# Editing a minibinder against a Streptomyces acyl-CoA thioesterase

The target is a Streptomyces acyl-CoA thioesterase, a type of enzyme that hydrolyzes acyl-CoA. Its site consists mainly of β-strands, bordered by loops and helical residues, and mixes nonpolar side chains with basic ones.

Target sequence: MARYTFHCPLRWSDSDTNQHINNVAFARYLEEARVHLQYDMTRALADRAPKDTAYIVARQEIAFRRPLLYRPEPVTIETWVTKIAGASLVLAYEIKDGEDVYATASSTLVSFNTVQQRPARLSDAERDYLTPLLEA

Starting binder, 66 residues: DHYTFMGLFEVEIYGKSEYYALLQLENGSYIIVNKDDDVYFAEVYDDKIIVYDDDDKEVAIVPLAR

A model of the two together, with the target as the first chain:
């Protein structure tokens, strides 16, 4: 089992008056990690990537564990899968430095055909890519 | 990505009854989802919610009060 790792740059402008990264910024960092995973998957699948599909975030939860201070070095975001269903999946995240976890999160994603605007089952290629990330 | 919470409903699917949240997704589609992230697609009418599995088979109907 492996987790997807993204090294997320922080922005000074994300800091609040207490020098803490603003809670709203964490949602943006999670989105960056998710988008990077999606681009890597699409590239790995190449011509097997599904056409005319998109993932839509149906639900997201973020638990803030400890303050993250601005610094020039990126923070680590680990992303993995906790559930793969027919047309949906659940991602889990840790925003961290080694053992220091700043936030945990989960996102429920639903797969849709963008032309028909109907649910699209995850392809076998997608399942093959995502299964190694599964830590149910 | 945005959704709207529409309500919480007790739904029986495949012989198991539990609570599902009804969500409207940003593309206008509806889903129901339980605490374990089991997701089903739904169509919402004035008097009922029809629930479908991943093969578009109807698996539940939830009456709505008028």

All structures and binding outcomes here are computed, not measured. Each candidate edits the binder and is compared with the current lead, initially the starting design.

## Val39→Leu and Asp54→Tyr

With Val39→Leu and Asp54→Tyr, predicted affinity decreases. In the lead, strand residue Val39 rests against target Ser88, while loop residue Asp54 hydrogen-bonds to the target's Gly86 backbone and pairs with its Arg121. Tyrosine cannot form that salt bridge, but the candidate has no reliable pose to show which edit matters.

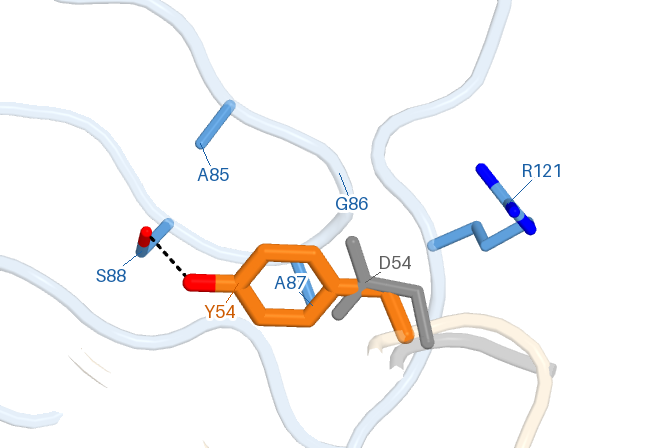
Asp54→Tyr near target Gly86, Ala87 and Arg121, with the old side chain gray, the new one orange and target residues blue. These views use one predicted model apiece and draw its polar contacts as dashes; the discussion ignores those that don't recur across predictions.

## Ser29→Gly and Asp37→Pro

Bearing Ser29→Gly and Asp37→Pro, the binder is predicted to bind less strongly. Both are strand positions. Ser29 touches target Phe112, while Asp37 forms a salt bridge with target Arg59 and hydrogen-bonds to target Thr108 and, through the backbone, Lys83. The new pose is uncertain, but proline lacks the charge, and both replacements tend to destabilize strands.

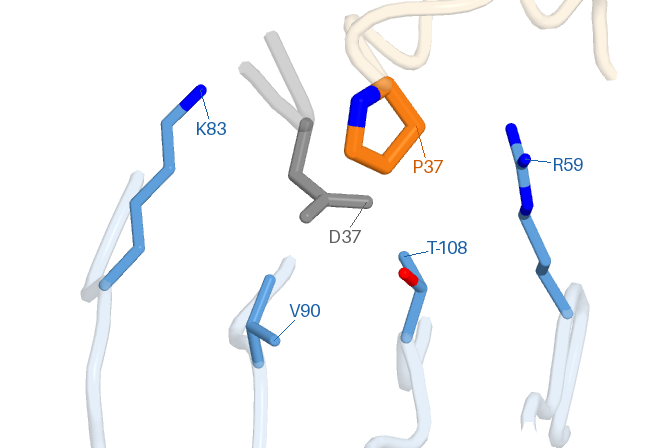
Asp37→Pro among target Arg59, Lys83, Val90 and Thr108.

## Asp37→Asn, Phe41→Lys and Glu58→Val

Asp37→Asn, Phe41→Lys and Glu58→Val may render the binder less potent. No dependable complex emerges. Asparagine gives up the charge facing target Arg59, and lysine puts a charge where strand residue Phe41 meets nonpolar target Ala87, Val110, Phe112 and Pro119. Either could be costly. Loop residue Glu58 has no steady target contact to lose.

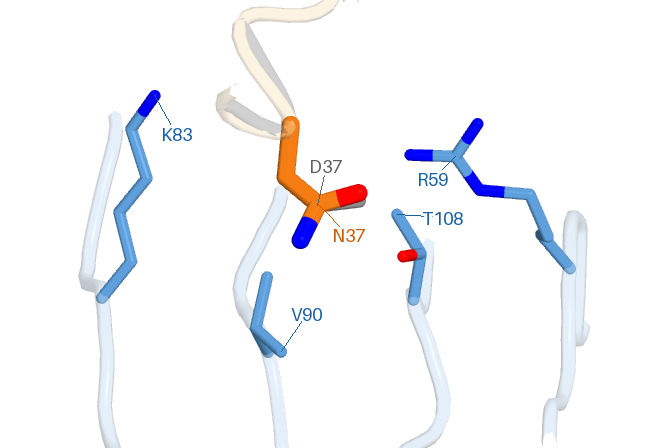
Asp37→Asn, laid onto the lead's pose, with target Arg59, Lys83, Val90 and Thr108.

## Leu23→Val and Glu26→Lys

Leu23→Val with Glu26→Lys likely favors complex formation, and both edits enter the lead. Their own contacts do not explain the gain: strand position 23 still grazes target Ala58, and loop position 26 still touches target Ile56. The benefit may be indirect, since binder Tyr3 now reaches target Val57 and the Gln60 backbone, and binder Ile31 meets target Ala58.

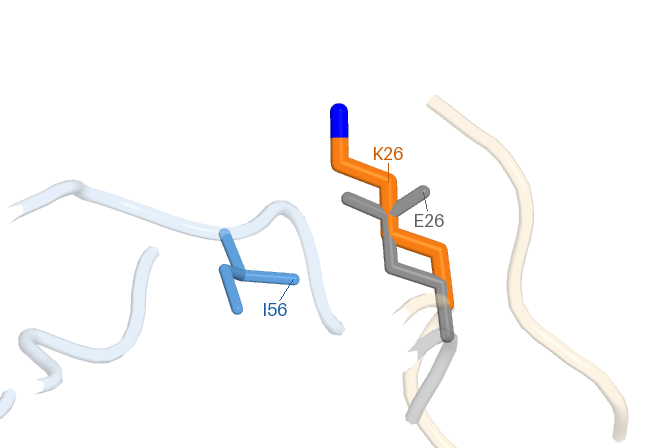
Glu26→Lys beside target Ile56.

## Leu25→Lys and Asp36→Gln

Following Leu25→Lys and Asp36→Gln, computed affinity drops sharply, and the binder cannot be placed with confidence. Strand residue Leu25 lies against target Ile56, Ala58 and Phe112, a greasy surface where burying a charge would be expensive. Loop residue Asp36 bonds to target Lys83 through the backbone, which glutamine could in principle still do.

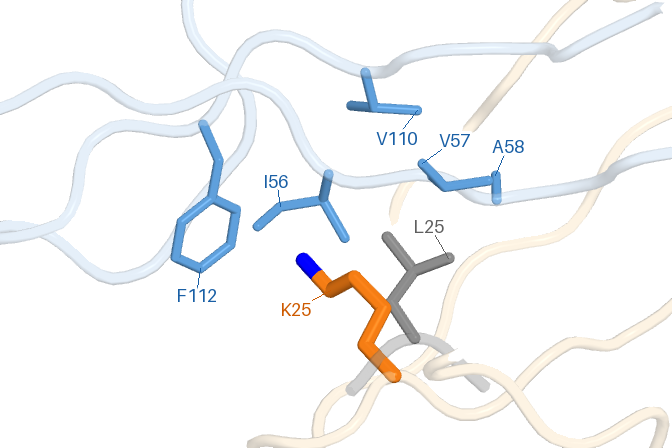
Leu25→Lys facing target Ile56, Ala58 and Phe112.

## Tyr3→Trp and Leu25→Met

Once Tyr3→Trp and Leu25→Met are introduced, the model predicts a much weaker binder, with no settled pose. The lead's Tyr3, in a loop, lies along target Val57, Ala58 and Arg59 and hydrogen-bonds to the Gln60 backbone. Tryptophan is bulkier and lacks the hydroxyl, while methionine stays nonpolar but loses leucine's branching. Shape may matter at either position.

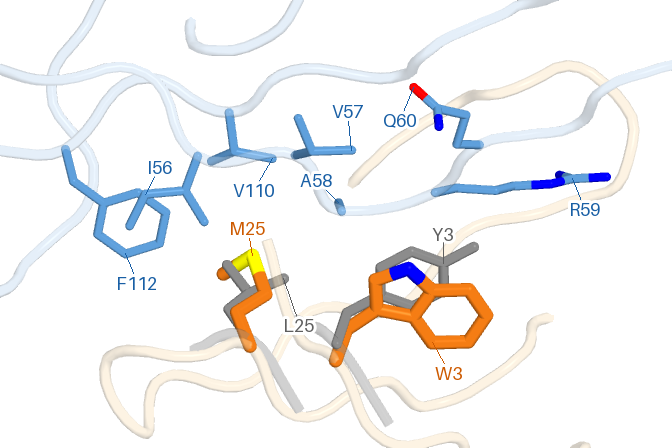
Tyr3→Trp and Leu25→Met along target Ile56 to Gln60, Val110 and Phe112.

## Val33→Ile and Asp56→Tyr

With Val33→Ile and Asp56→Tyr, predicted affinity increases, and this candidate becomes the current lead. The extra carbon of strand residue Ile33 lets it reach target Thr108 while keeping Arg59. Loop residue Asp56 pairs with target Arg118 in the starting design but has no steady partner by this stage; tyrosine now lies against target Arg118 and Pro119. Aromatic rings suit both the flat guanidinium group and proline's ring, so either edit could contribute.

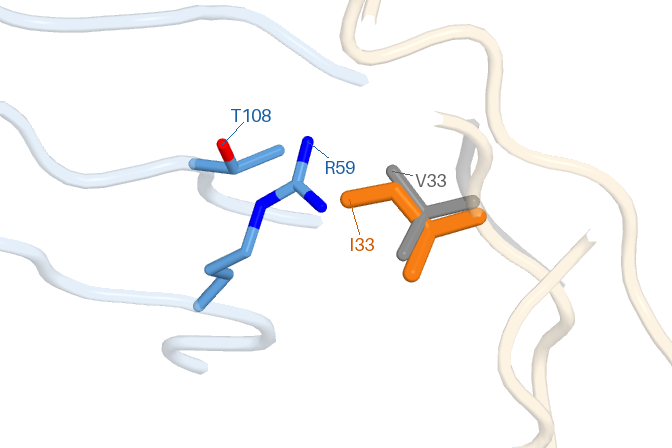
Val33→Ile beside target Arg59 and Thr108.

## Asp38→Glu and Phe41→Ile

Carrying Asp38→Glu and Phe41→Ile, the binder is expected to hold the target less tightly. At strand position 38, the longer glutamate keeps the charge but loses the salt bridge, only brushing target Lys83. Ile41 retains target Pro119 but loses Phe112. New contacts from binder Leu25 to target Val110 and binder Asn27 to target Phe112 apparently do not compensate.

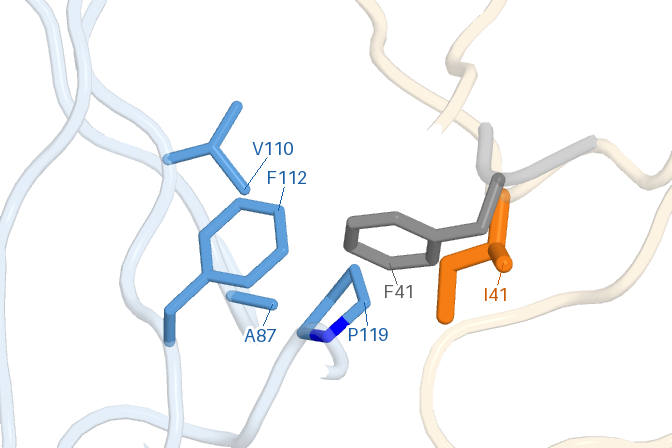
Phe41→Ile near target Val110, Phe112 and Pro119.

## Val23→Leu and Leu25→Phe

Val23→Leu and Leu25→Phe may render the binder far less potent. Leu23 makes fuller contact with target Ala58, and Phe25 keeps leucine's partners. However, binder Tyr3 loses target Arg59 and its bond to Gln60, and binder Asn27 leaves target Ile56. The added bulk plausibly pushes neighboring binder residues away from the target.

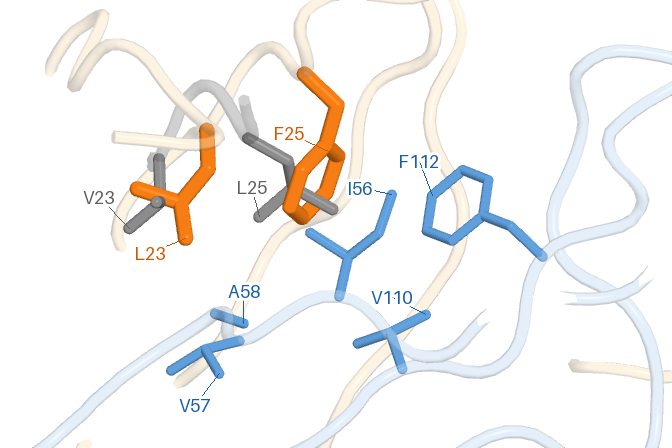
Val23→Leu and Leu25→Phe facing target Ile56, Ala58 and Phe112.

## Leu25→Gln and Asp37→Val

Leu25→Gln with Asp37→Val likely disfavors complex formation strongly, and no trustworthy pose results. Both edits appear to mismatch their surroundings: glutamine brings a polar amide to the target's nonpolar patch, while valine can neither pair with target Arg59 nor offer a side-chain hydrogen bond to target Thr108.

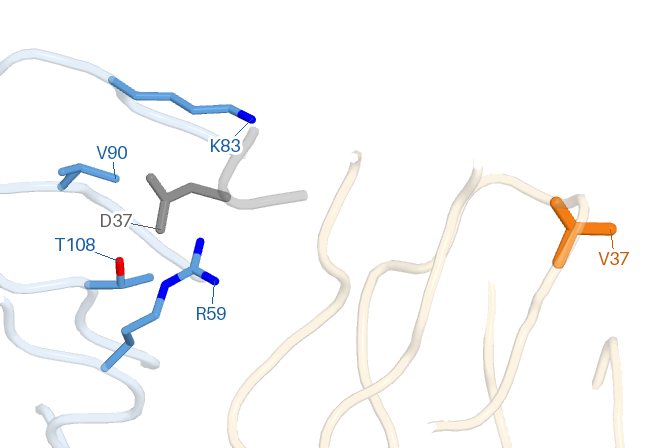
Asp37→Val, laid onto the lead's pose, with target Arg59, Lys83, Val90 and Thr108.

## Met6→Ile, Phe41→Trp and Tyr52→Lys

After Met6→Ile, Phe41→Trp and Tyr52→Lys, modelled affinity increases, and all three are carried forward. The larger ring of Trp41 keeps target Phe112 and Pro119 and adds Val110. Binder Val39 also reaches target Val110, while binder Asp54 gains target Ala87 but loses its salt bridge to Arg121. Strand positions 6 and 52 have no steady target contact before or after, so tryptophan is the likeliest contributor, though it is not tested alone.

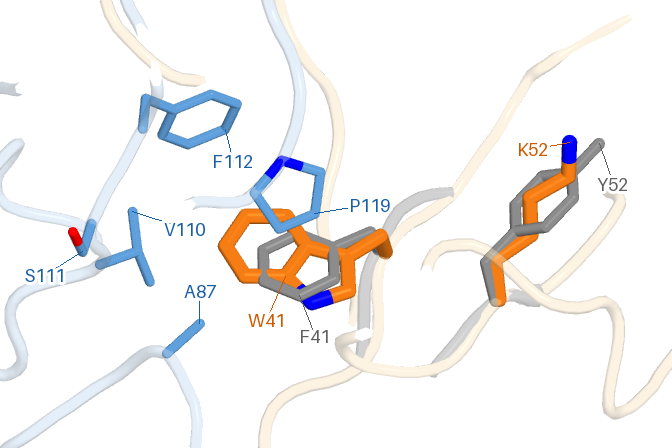
Phe41→Trp and Tyr52→Lys, shown with target Val110, Phe112 and Pro119.

## Tyr3→Met and Lys26→Ile

Once Tyr3→Met and Lys26→Ile are in place, the binder is predicted to be weaker. Methionine keeps target Val57 and Ala58 but loses Arg59 and the Gln60 hydrogen bond, suggesting that tyrosine's ring and hydroxyl are useful. Position 26 only skims target Ile56 either way. Binder Asp1 also loses a salt bridge to target Arg34, and binder Ile31 leaves target Ala58.

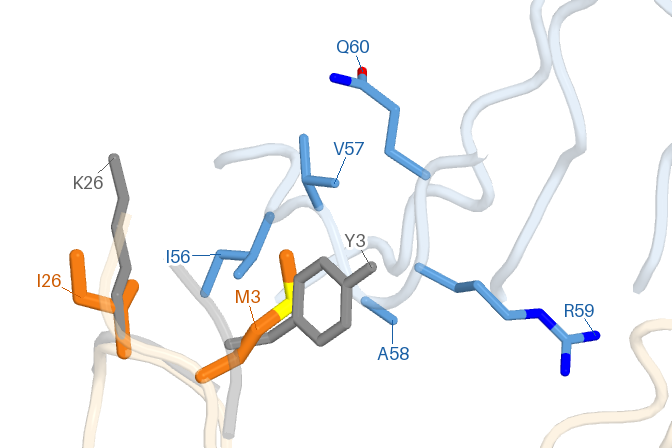
Tyr3→Met and Lys26→Ile along target Ile56 to Gln60.

## Asp1→Lys, Leu25→Tyr and Asn27→Ile

With Asp1→Lys, Leu25→Tyr and Asn27→Ile, predicted affinity falls steeply, leaving the pose unresolved. The lead's N-terminal Asp1 pairs with target Arg34 but also sits near target Glu31, so reversing its charge could exchange one repulsion for another. Tyrosine may crowd position 25, as phenylalanine seems to. The effect of replacing loop residue Asn27, which touches target Ile56, is unclear.

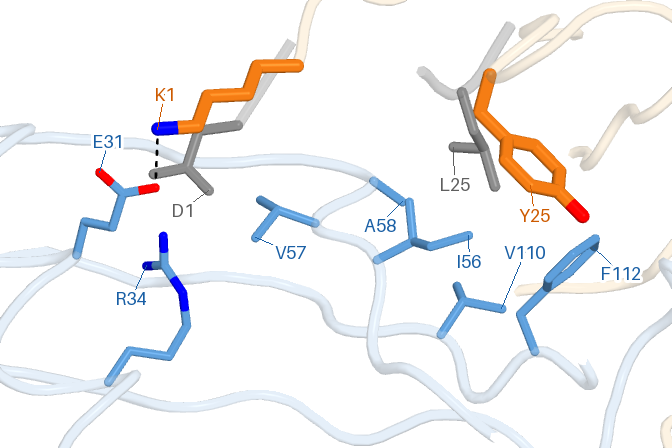
Asp1→Lys and Leu25→Tyr with target Glu31, Arg34, Ile56 and Phe112.

## Asn27→Gln, Val39→Gln and Trp41→Ile

Bearing Asn27→Gln, Val39→Gln and Trp41→Ile, the binder is expected to bind far less strongly. It finds no convincing placement. In the lead, Val39 and Trp41 both cover target Val110, so making one polar and the other smaller probably undermines that packing. Gln27 also lengthens the side chain next to target Ile56.

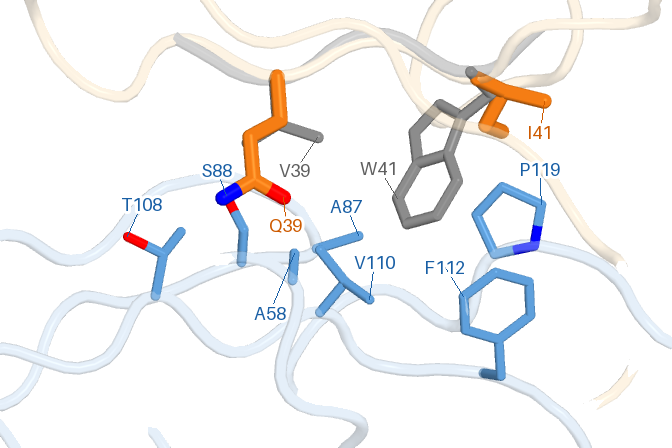
Val39→Gln and Trp41→Ile, laid onto the lead's pose, near target Ser88, Val110, Phe112 and Pro119.

## Lys35→Asp and Asp37→Tyr

Lys35→Asp and Asp37→Tyr may make the binder less potent. Loop position 35 remains at the fringe of target Arg59, and its new acid forms no salt bridge. Tyr37 touches target Arg59 and Val90 and keeps the backbone bond to Lys83, but loses the salt bridge and Thr108. Binder Val39 also leaves target Val110. Packing seems a poor substitute for aspartate's polar bonds.

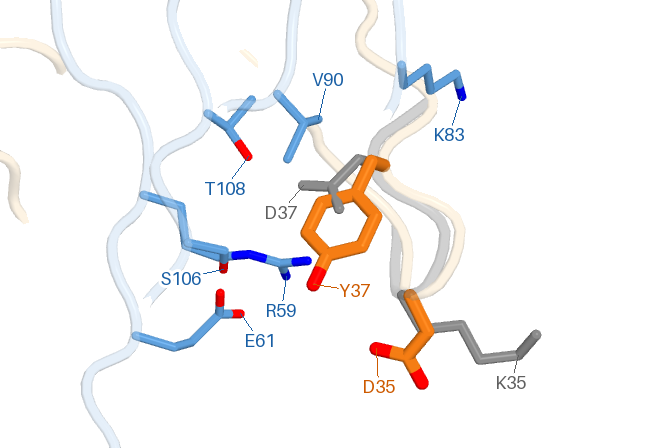
Lys35→Asp and Asp37→Tyr near target Arg59, Lys83, Val90 and Thr108.

## Asp54→Glu and Tyr56→Lys

Asp54→Glu with Tyr56→Lys likely disfavors complex formation. Glu54 restores the salt bridge to target Arg121 but gives up the lead's hydrogen bond to the target's Ala87 backbone. Lys56 loses target Pro119 and brings a positive charge close to target Arg118. These costs appear to outweigh both the salt bridge and a new contact between binder Trp41 and target Ala87.

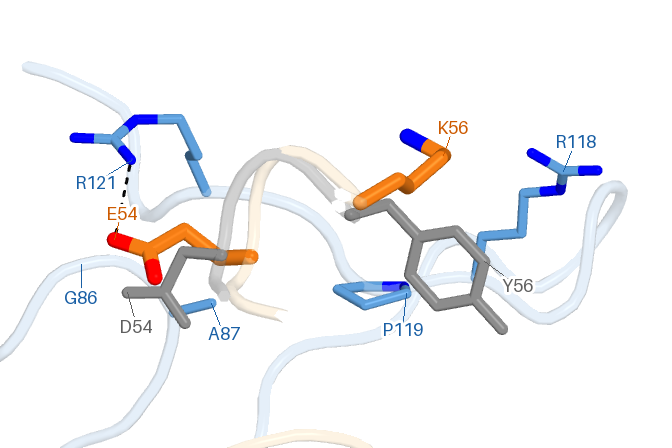
Asp54→Glu and Tyr56→Lys beside target Ala87, Arg118, Pro119 and Arg121.

## The resulting design

The best design carries Met6→Ile, Leu23→Val, Glu26→Lys, Val33→Ile, Phe41→Trp, Tyr52→Lys and Asp56→Tyr. It is predicted to bind far better than the starting design, through a confidently modelled interface.

Final binder: DHYTFIGLFEVEIYGKSEYYALVQLKNGSYIIINKDDDVYWAEVYDDKIIVKDDDYKEVAIVPLAR

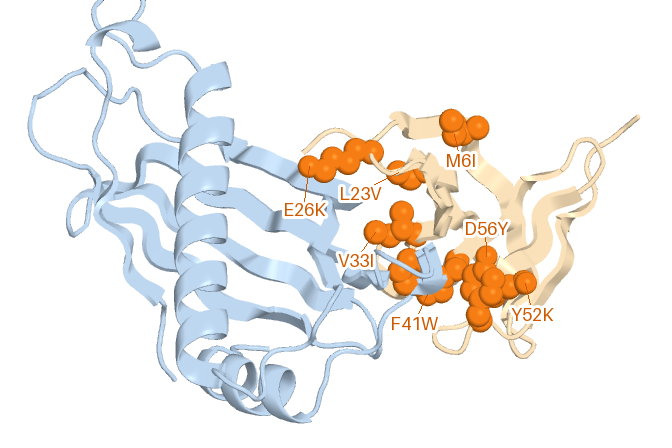
The final complex, with the target pale blue, the binder pale orange and side chains that differ from the start as orange spheres.

## What this target wants from a binder

Because the edits come in groups, preferences at single positions are inferences. On the target's nonpolar surface, the predictions favor closely fitted side chains: binder Leu25 against Ile56, Ala58 and Phe112, Val39 against Val110, and a large aromatic, preferably Trp41, across Val110, Phe112 and Pro119.

Around the target's basic residues, they favor short acids: binder Asp37 at Arg59 and Thr108, Asp38 at Lys83, and Asp54 by the loop leading into Ala87, near Arg121. Binder Tyr3 adds packing and a hydrogen bond to the target's Gln60 backbone, Ile33 reaches target Thr108, and Tyr56 covers target Arg118 and Pro119.

The predictions argue against replacing binder Leu25, even with another nonpolar residue, and against removing the acid at 37, shrinking or charging position 41, or placing a positive charge beside target Arg118.